A phenylalanine on a loop marks this site on an Rne/Rng family ribonuclease from Electrothrix. Beside it run strands bearing aliphatic side chains, aspartates and a glutamine. The binder is a helical miniprotein of 74 residues. All structures and outcomes here are computed, and none is measured.

Target, possibly a single domain of the enzyme: MHRGSKPIFNQSNIEEQIESIYQPQVQLPSGGSIVIDPTEALVAIDVNSGRTSQKGDFEKSIFLANMEAGEELARQLRLRDLGGLIVVDFIDMRSKGNIREVERQVKNAMKRDKAKVDISRISRFGLMQISRQKMGAPIEKGSYRRCEHCEGRGVVRSVETLALYYLRRIQTGVTRKKVQRVEANLPLEVGQYLLNKKRAELMELENKHQATILILPSPEMKPSENNIRFLS

Starting binder: MSREEKVKEFEEALKYYTEKAKKGEFTEADAKRIASILEKYLAEIPELKKQFRKQIIFLFAAIQFILHGLPFLN

This is the structural model for those sequences.
């Protein structure tokens, strides 16, 4: 027996899940947090301790926060479908034993991942690199070309996630007064996704708002770049 | 050398190697040099890590790609 499963699964639930993917900060059980920042070249993850670390045993509180971050970042990478190059900025630890335990925690947390994952040691300045390559998602595997001139400026995100984010920005902007034309210069793969997989939604927005929505996929745009203009 | 001069020198090094990496001209020698600079300056002035976080993270990734063969996308 299904109770309201179709309406719940359609509109509001999907929008809530998409919006949660864009929240940069994620709370940790002991009061700390991680901040996920998809930059131009990579995904940066910053680990922050909570307020209780100011009064207690600093080293123990830092270690706990980093251990929780190792588990949570693995979950968030899967949930947000984030791949490619990830750099984690752990809180600096003094104990080499604790550093190795956090490294082990990340390895263990990433073992549950179906993606191909390579993990570095934590450097002397608290940075760990993770490379995550999804193995089953045609959009992610075929979405990016090797770029000889892009020397690691790309921010690796799911094409679908970015496309839905930009679709939402277009939808919001086109409802504003005096907007008759939208010109969206987007990375090639994201623009192609919108034109091919979200054509019906784009047409609906054009008809409803009596506006022209022009999607301009650009091969020279980096994955983190966009230029969306709302014109009268 | 004053603290202000060290900070300026560090910032110029970050800018220089970041531009080389963006142009695809970042070599193994470049990676070793900037890794050494990061170790030296961050040990001496830990606050630089926060002040130049994005640049340091970018170069760390470039260093790992060149020196350790980890993937470096785009």
């Amino acid at each position: 027996m299904h109770r309201g499963s179709k309406p719940i699964f359609n509109q509001s639930n999907i929008e809530e899940q998409i919006e949660s993917i864009y929240q940069p900060q994620v709370q940790l059980p002991s009061g700390g947090s991680i901040v996920i920042d998809p930059t131009e070249a990579l995904v940066a993850i910053d680990v922050n301790s909570g307020r209780t670390s100011q009064k207690g045993d600093f080293e123990k509180s830092i270690f706990l926060a980093n251990m929780e971050a190792g588990e949570e970042l693995a979950r968030q990478l899967r949930l947000r479908d984030l791949g490619g190059l990830i750099v984690v900025d752990f809180i600096d630890m003094r104990s080499k034993g604790n550093i190795r335990e956090v490294e082990r925690q990340v390895k263990n947390a990433m073992k549950r991942d179906k993606a191909k994952v390579d993990i570095s040691r934590i450097s002397r300045f608290g940075l760990m690199q993770i490379s995550r390559q999804k193995m089953g998602a045609p959009i992610e595997k075929g979405s990016y070309r090797r770029c000889e001139h892009c020397e690691g400026r790309g921010v690796v995100r799911s094409v679908e996630t970015l496309a839905l984010y930009y679709l939402r920005r277009i939808q919001t902007g086109v409802t504003r007064k005096k907007v008759q034309r939208v010109e969206a210069n987007l990375p090639l793969e994201v623009g192609q996704y919108l034109l091919n997989k979200k054509r019906a939604e784009l047409m609906e927005l054009e008809n409803k708002h009596q506006a022209t929505i022009l999607i301009l996929p650009s091969p020279e745009m980096k994955p983190s770049e966009n230029n969306i203009r709302f014109l009268s | 050398m004053s603290r202000e001069e060290k900070v300026k020198e560090f910032e110029e090094a970050l800018k220089y190697y970041t531009e080389k990496a963006k142009k695809g001209e970042f070599t193994e020698a470049d990676a070793k040099r900037i890794a050494s600079i990061l170790e030296k300056y961050l040990a001496e002035i830990p606050e630089l890590k926060k002040q130049f976080r994005k640049q340091i993270i970018f170069l760390f990734a470039a260093i790992q790609f060149i020196l350790h063969g980890l993937p470096f996308l785009n």

The binder's second helix rests L38 and L42 on that phenylalanine, target F125. Its third and fourth helices offer K49 and R53 to the aspartates, the fourth lies across the strands, and a terminal loop follows. Each mutant is made from, and compared with, the best design so far, called the reference. Swaps always refer to the binder.

## Mutant 1

With Q to E at position 64, predicted binding is about unchanged. The fourth-helix glutamine lies against target Q129, which glutamate only grazes. The pose shifts and binder A61 leaves target L85, yet these contacts seem to matter little, and the reference stays.

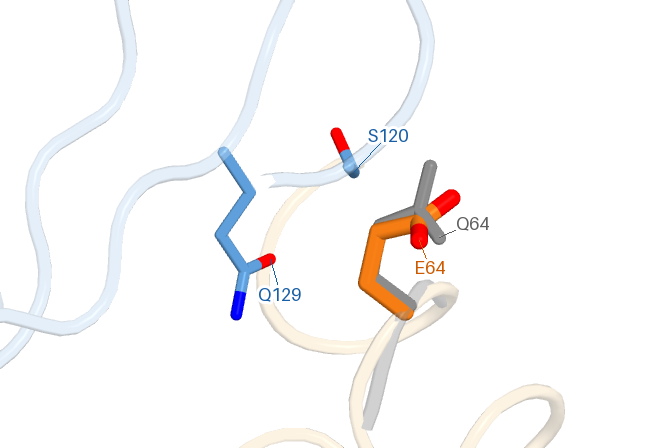
Q to E at position 64 near target S120 and Q129, with the old side chain gray, the new one orange and target residues blue. Throughout, dashed lines are the polar contacts of just the one model drawn; some don't hold up in repeat predictions, and the text doesn't count them.

## Mutant 2

Introducing F to L at position 60 lowers predicted affinity. From the fourth helix, the ring covers target V87, S123, L127 and Q129. Leucine yields no reliable pose, which suggests that hydrophobicity is insufficient without a broad, flat side chain.

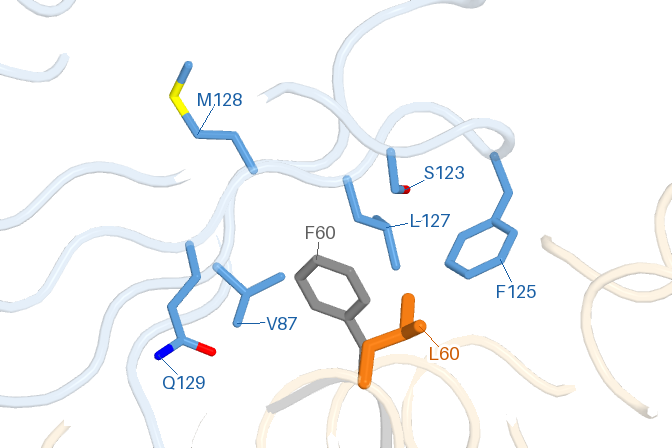
F to L at position 60, overlaid on the earlier pose near target V87, S123, L127 and Q129.

## Mutant 3

Together, K to A at position 49 and F to V at position 60 reduce modelled engagement. The lysine forms salt bridges with target D89 and D92 and a hydrogen bond to the backbone of target F125. Alanine can make none of these, and valine covers far less than phenylalanine. The pose becomes uncertain, and either loss could be responsible.

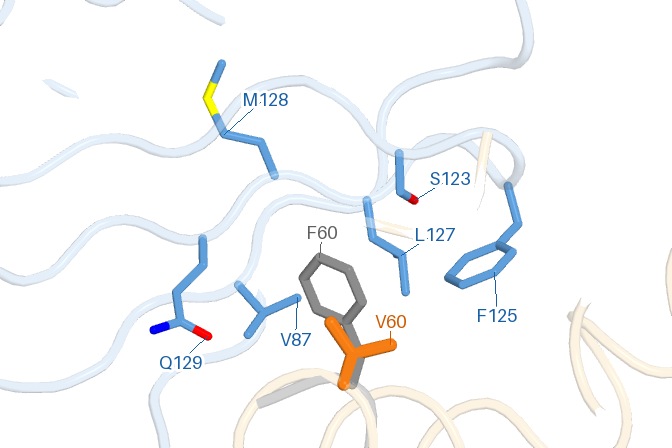
F to V at position 60, overlaid on the earlier pose near target V87, F125 and L127.

## Mutant 4

For L to I at position 70, computed binding stays near the reference. This loop leucine touches target Q129, whereas isoleucine finds no lasting partner in a shifted pose. The original contact apparently contributes little, and leucine is retained.

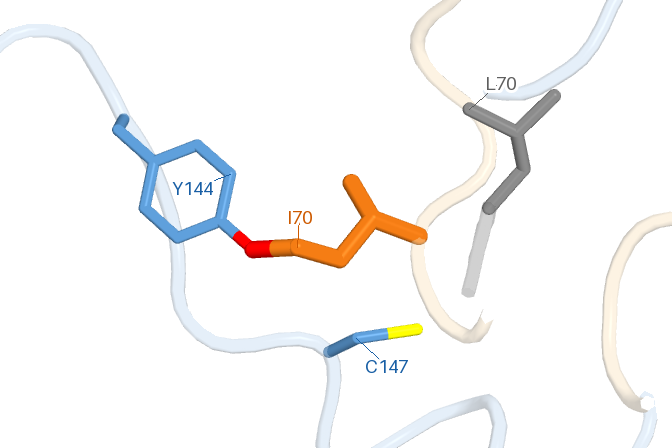
L to I at position 70, with target Y144 and C147.

## Mutant 5

Introducing K to Y at position 49 decreases predicted affinity, and no dependable pose emerges. Tyrosine can donate a hydrogen bond but has no positive charge for target D89 and D92. This isolated swap points to the lysine's charge and flexible reach as important.

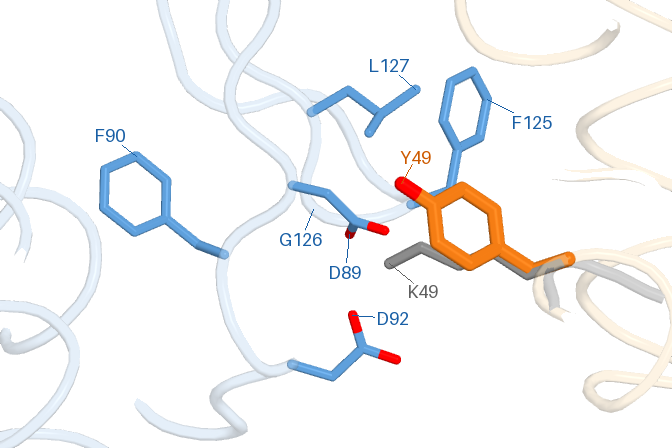
K to Y at position 49, overlaid on the earlier pose near target D89, D92 and F125.

## Mutant 6

The effect of R to K at position 53 on modelled engagement is negligible. Although the pose moves, lysine lies against target D46 and forms salt bridges with D46 and D89, just as arginine does. Either cation seems to serve, and the reference stands.

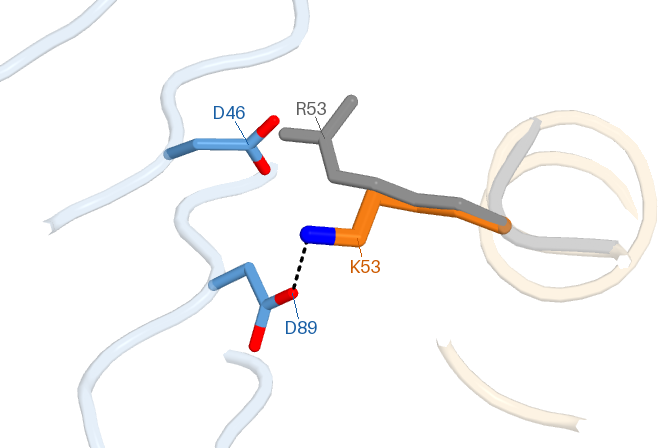
R to K at position 53 beside target D46 and D89.

## Mutant 7

With F to L at position 60 and A to V at position 61, predicted binding deteriorates. The alanine touches target L85 in the reference, but the mutant cannot be placed with confidence. Since leucine at 60 is harmful alone, this says little about valine at 61.

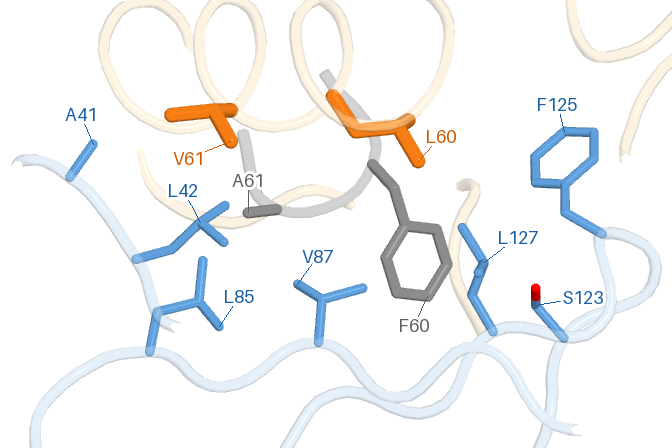
F to L at position 60 and A to V at position 61, with target L85, V87 and L127.

## Mutant 8

Introducing E to D at position 19 and R to W at position 53 leaves predicted affinity much the same. Position 19, in the first helix, has no persistent target contact with either acid. In a shifted pose, tryptophan gives up the salt bridges and lies against target A44, I45, D46 and D89. Packing may compensate for the lost charge. Neither swap is kept.

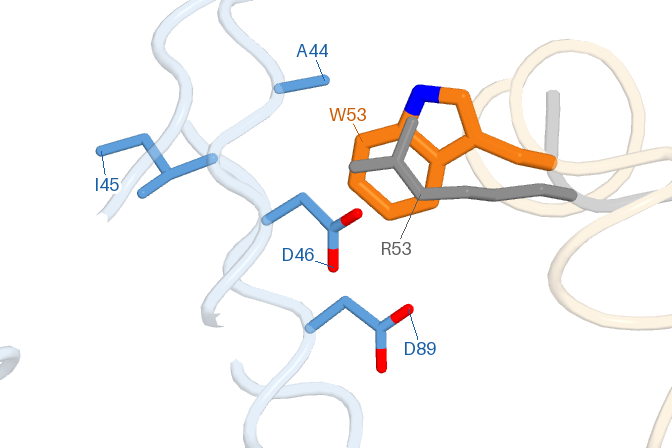
R to W at position 53 against target A44, I45, D46 and D89.

## Mutant 9

Modelled engagement falls with K to E at position 49 and L to I at position 73. Glutamate would bring negative charge toward target D89 and D92, a plausible cause given the other losses at 49. The loop leucine normally touches target G84, but without a credible pose the effect of replacing it is unknown.

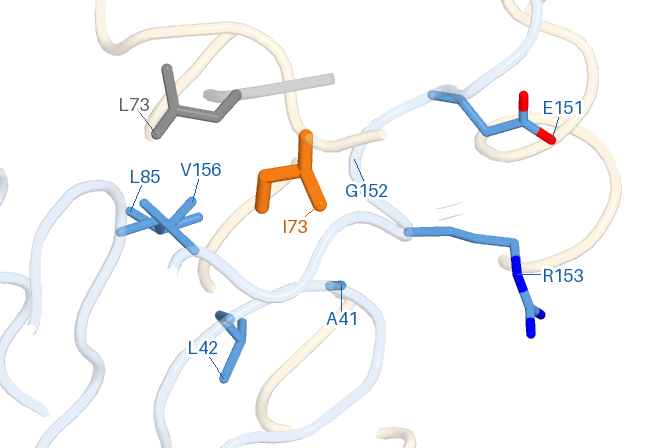
L to I at position 73, overlaid on the earlier pose near target A41, L42 and L85.

## Mutant 10

For K to E at position 54 and F to A at position 60, computed binding weakens and the pose is again unresolved. The fourth-helix lysine merely brushes target D37, while alanine removes the whole ring from target V87 and L127. Losing the ring is the likelier cause, though the charge reversal may contribute.

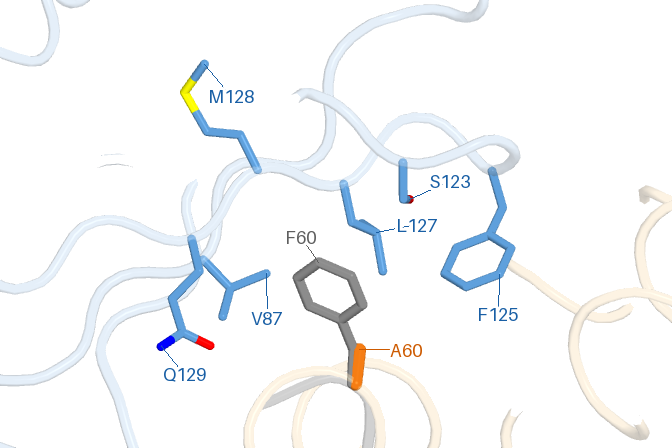
F to A at position 60, overlaid on the earlier pose near target V87, L127 and Q129.

## Mutant 11

Introducing K to R at position 22 makes little difference to predicted affinity. Neither side chain holds a target contact from this first-helix position. The pose shifts, parting binder F58 from target A41 and binder A61 from target L85 at little apparent cost. The starting design remains the reference.

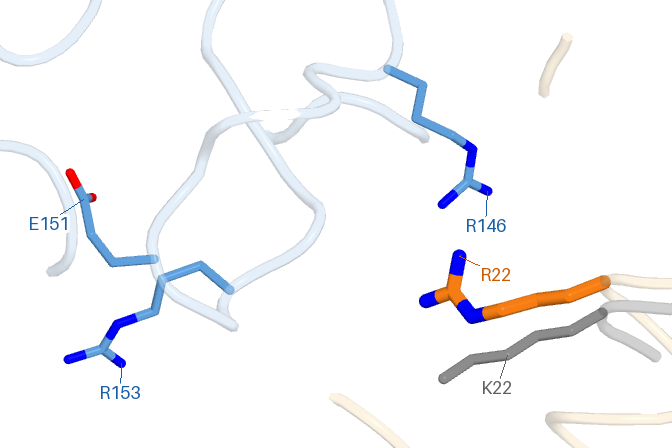
K to R at position 22, with target R146, E151 and R153.

## Mutant 12

The effect of A to L at position 61 is a large gain in modelled engagement. Alanine reaches only target L85, while leucine extends to V87 and Q129 as well, probably filling spare room over the strands.

As the pose adjusts, binder L70 gains target S120 and binder L73 gains target L85. Binder I57, F58 and F72 lose target L42, A41 and L85, respectively. This mutant becomes the reference.

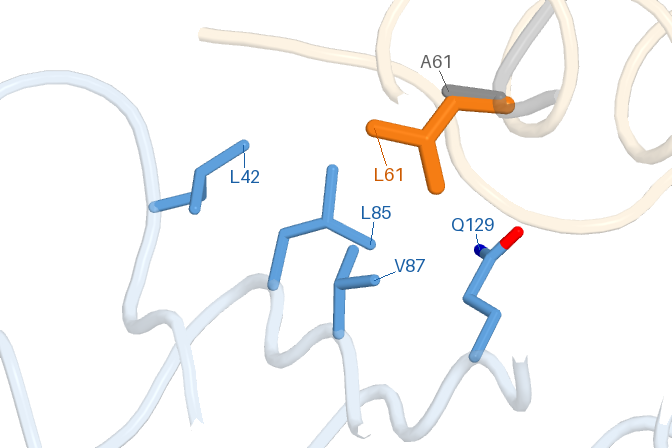
A to L at position 61 among target L42, L85, V87 and Q129.

## Mutant 13

With A to D at position 21 and L to Y at position 73, predicted binding deteriorates sharply. Position 21 has no stable target contact before or after. Leucine at 73 now sits on target A41 and L85, whereas tyrosine lies against D118 and Q133. In the shifted pose, binder P71 trades packing on target S131 for a backbone hydrogen bond to it. Leaving the nonpolar patch may be costly, but aspartate could also disturb the first helix.

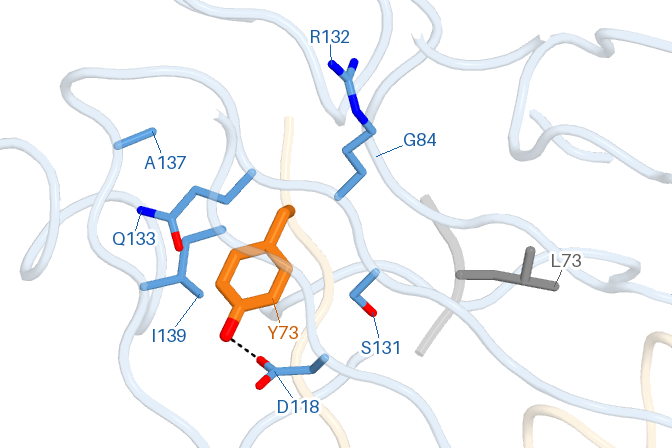
L to Y at position 73 near target D118, S131 and Q133.

## Mutant 14

Introducing Q to N at position 64 and L to M at position 70 increases predicted affinity. Glutamine only skims target S120 and Q129, while the shorter asparagine forms a hydrogen bond with Q129 in an adjusted pose. Flexible methionine keeps leucine's contacts with target S120 and Q129 and adds D118 and I119. Either swap or both may help, and both enter the reference.

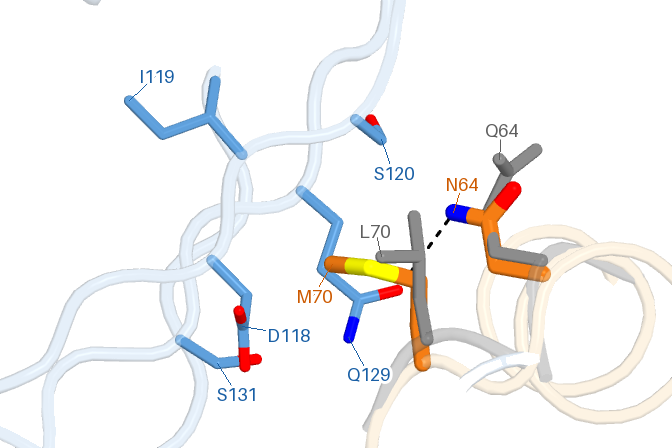
Q to N at position 64 and L to M at position 70, with target D118, I119, S120 and Q129.

## Mutant 15

Together, F to L at position 65 and P to T at position 71 greatly reduce modelled engagement. The fourth-helix phenylalanine rests on target L162 and Y165. The loop proline lies against target S131, with its backbone hydrogen-bonded to Q129. Neither replacement sustains a contact, although binder L61 picks up target L85 as the pose moves. Lost aromatic packing, a looser loop or both could explain the drop.

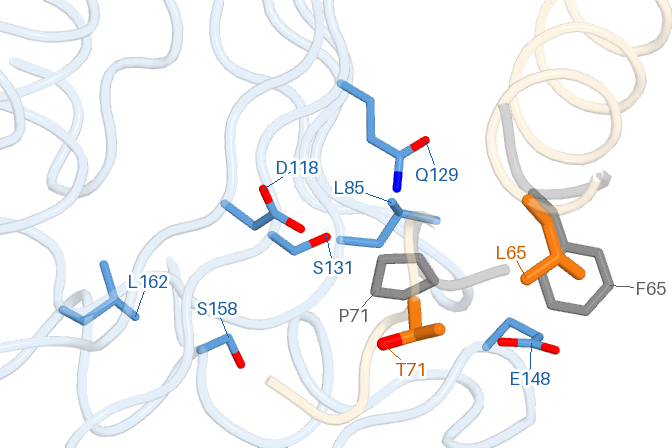
F to L at position 65 and P to T at position 71, with target Q129, S131 and L162.

## Mutant 16

For K to R at position 23 and M to Q at position 70, computed binding declines. Position 23 has no regular partner on the target in either form. The pose shifts, and glutamine loses target I119 and only glances off D118, S120 and Q129. Though similar to methionine in length, it is more polar, which probably makes it pack less well here.

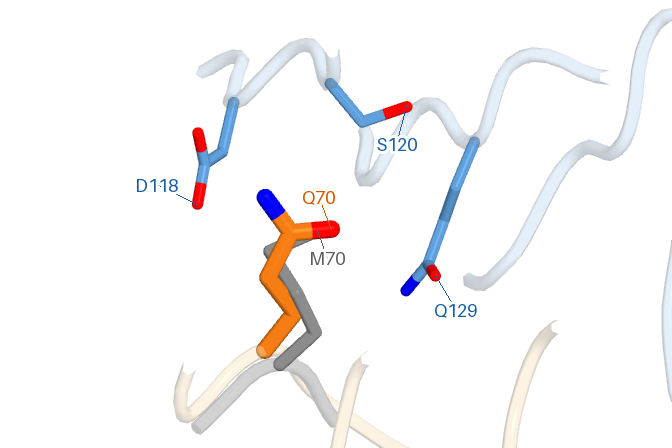
M to Q at position 70 near target D118, S120 and Q129.

## Mutant 17

Introducing A to N at position 35 and I to V at position 56 raises predicted affinity. Asparagine in the second helix just reaches target F125, where alanine has no steady contact. In the fourth helix, valine gives up isoleucine's packing on F125 and lightly touches target L127. The pose shifts, with binder K49 settling against target D89 and binder F65 leaving target L162. These contacts do not clearly explain the gain. Both swaps are kept.

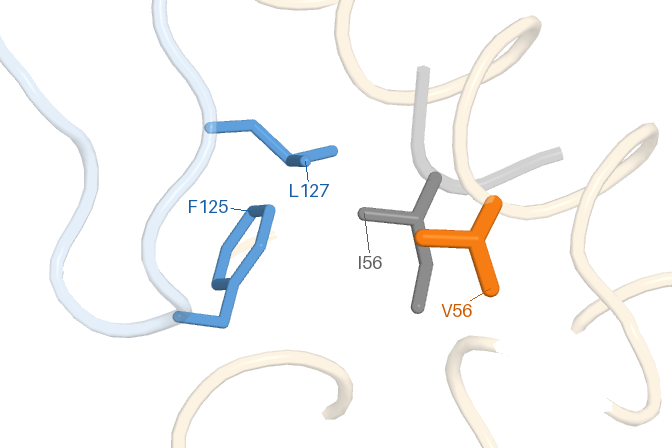
I to V at position 56 beside target F125 and L127.

## What the target favors

Mutant 17 is the best design overall, with a confidently modelled interface and far better predicted binding than the start. It carries N35, V56, L61, N64 and M70.

Final binder: MSREEKVKEFEEALKYYTEKAKKGEFTEADAKRINSILEKYLAEIPELKKQFRKQVIFLFLAINFILHGMPFLN

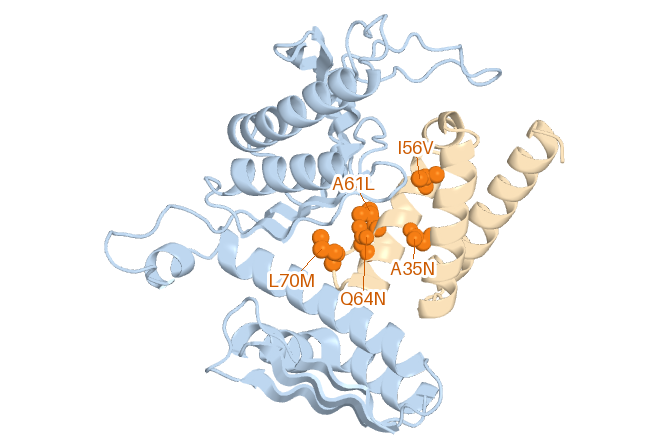
The final complex, with the target pale blue, the binder pale orange and side chains that differ from the start shown as orange spheres.

The predictions favor a hydrophobic center over target V87 and L127, with phenylalanine at binder position 60 and leucine at 61. Beside it, they favor lysine at 49 to meet target D89, D92 and the F125 backbone. Position 53 is more permissive, accepting arginine, lysine or, in a double mutant, tryptophan. Binder L38 and L42 cover target F125, and binder E39 forms a salt bridge with target R124, though none of these is tested by a swap.

Evidence from paired swaps supports a short amide at 64 for target Q129 and methionine at 70 along target residues 118 to 120. It also supports keeping binder F65 against target Y165, P71 against target S131, and L73 against target A41 and L85.

The clearest things to avoid are smaller aliphatic residues at 60 and neutral or acidic replacements at 49. Glutamine at 70 and tyrosine at 73 also look unfavorable, although neither is tested alone.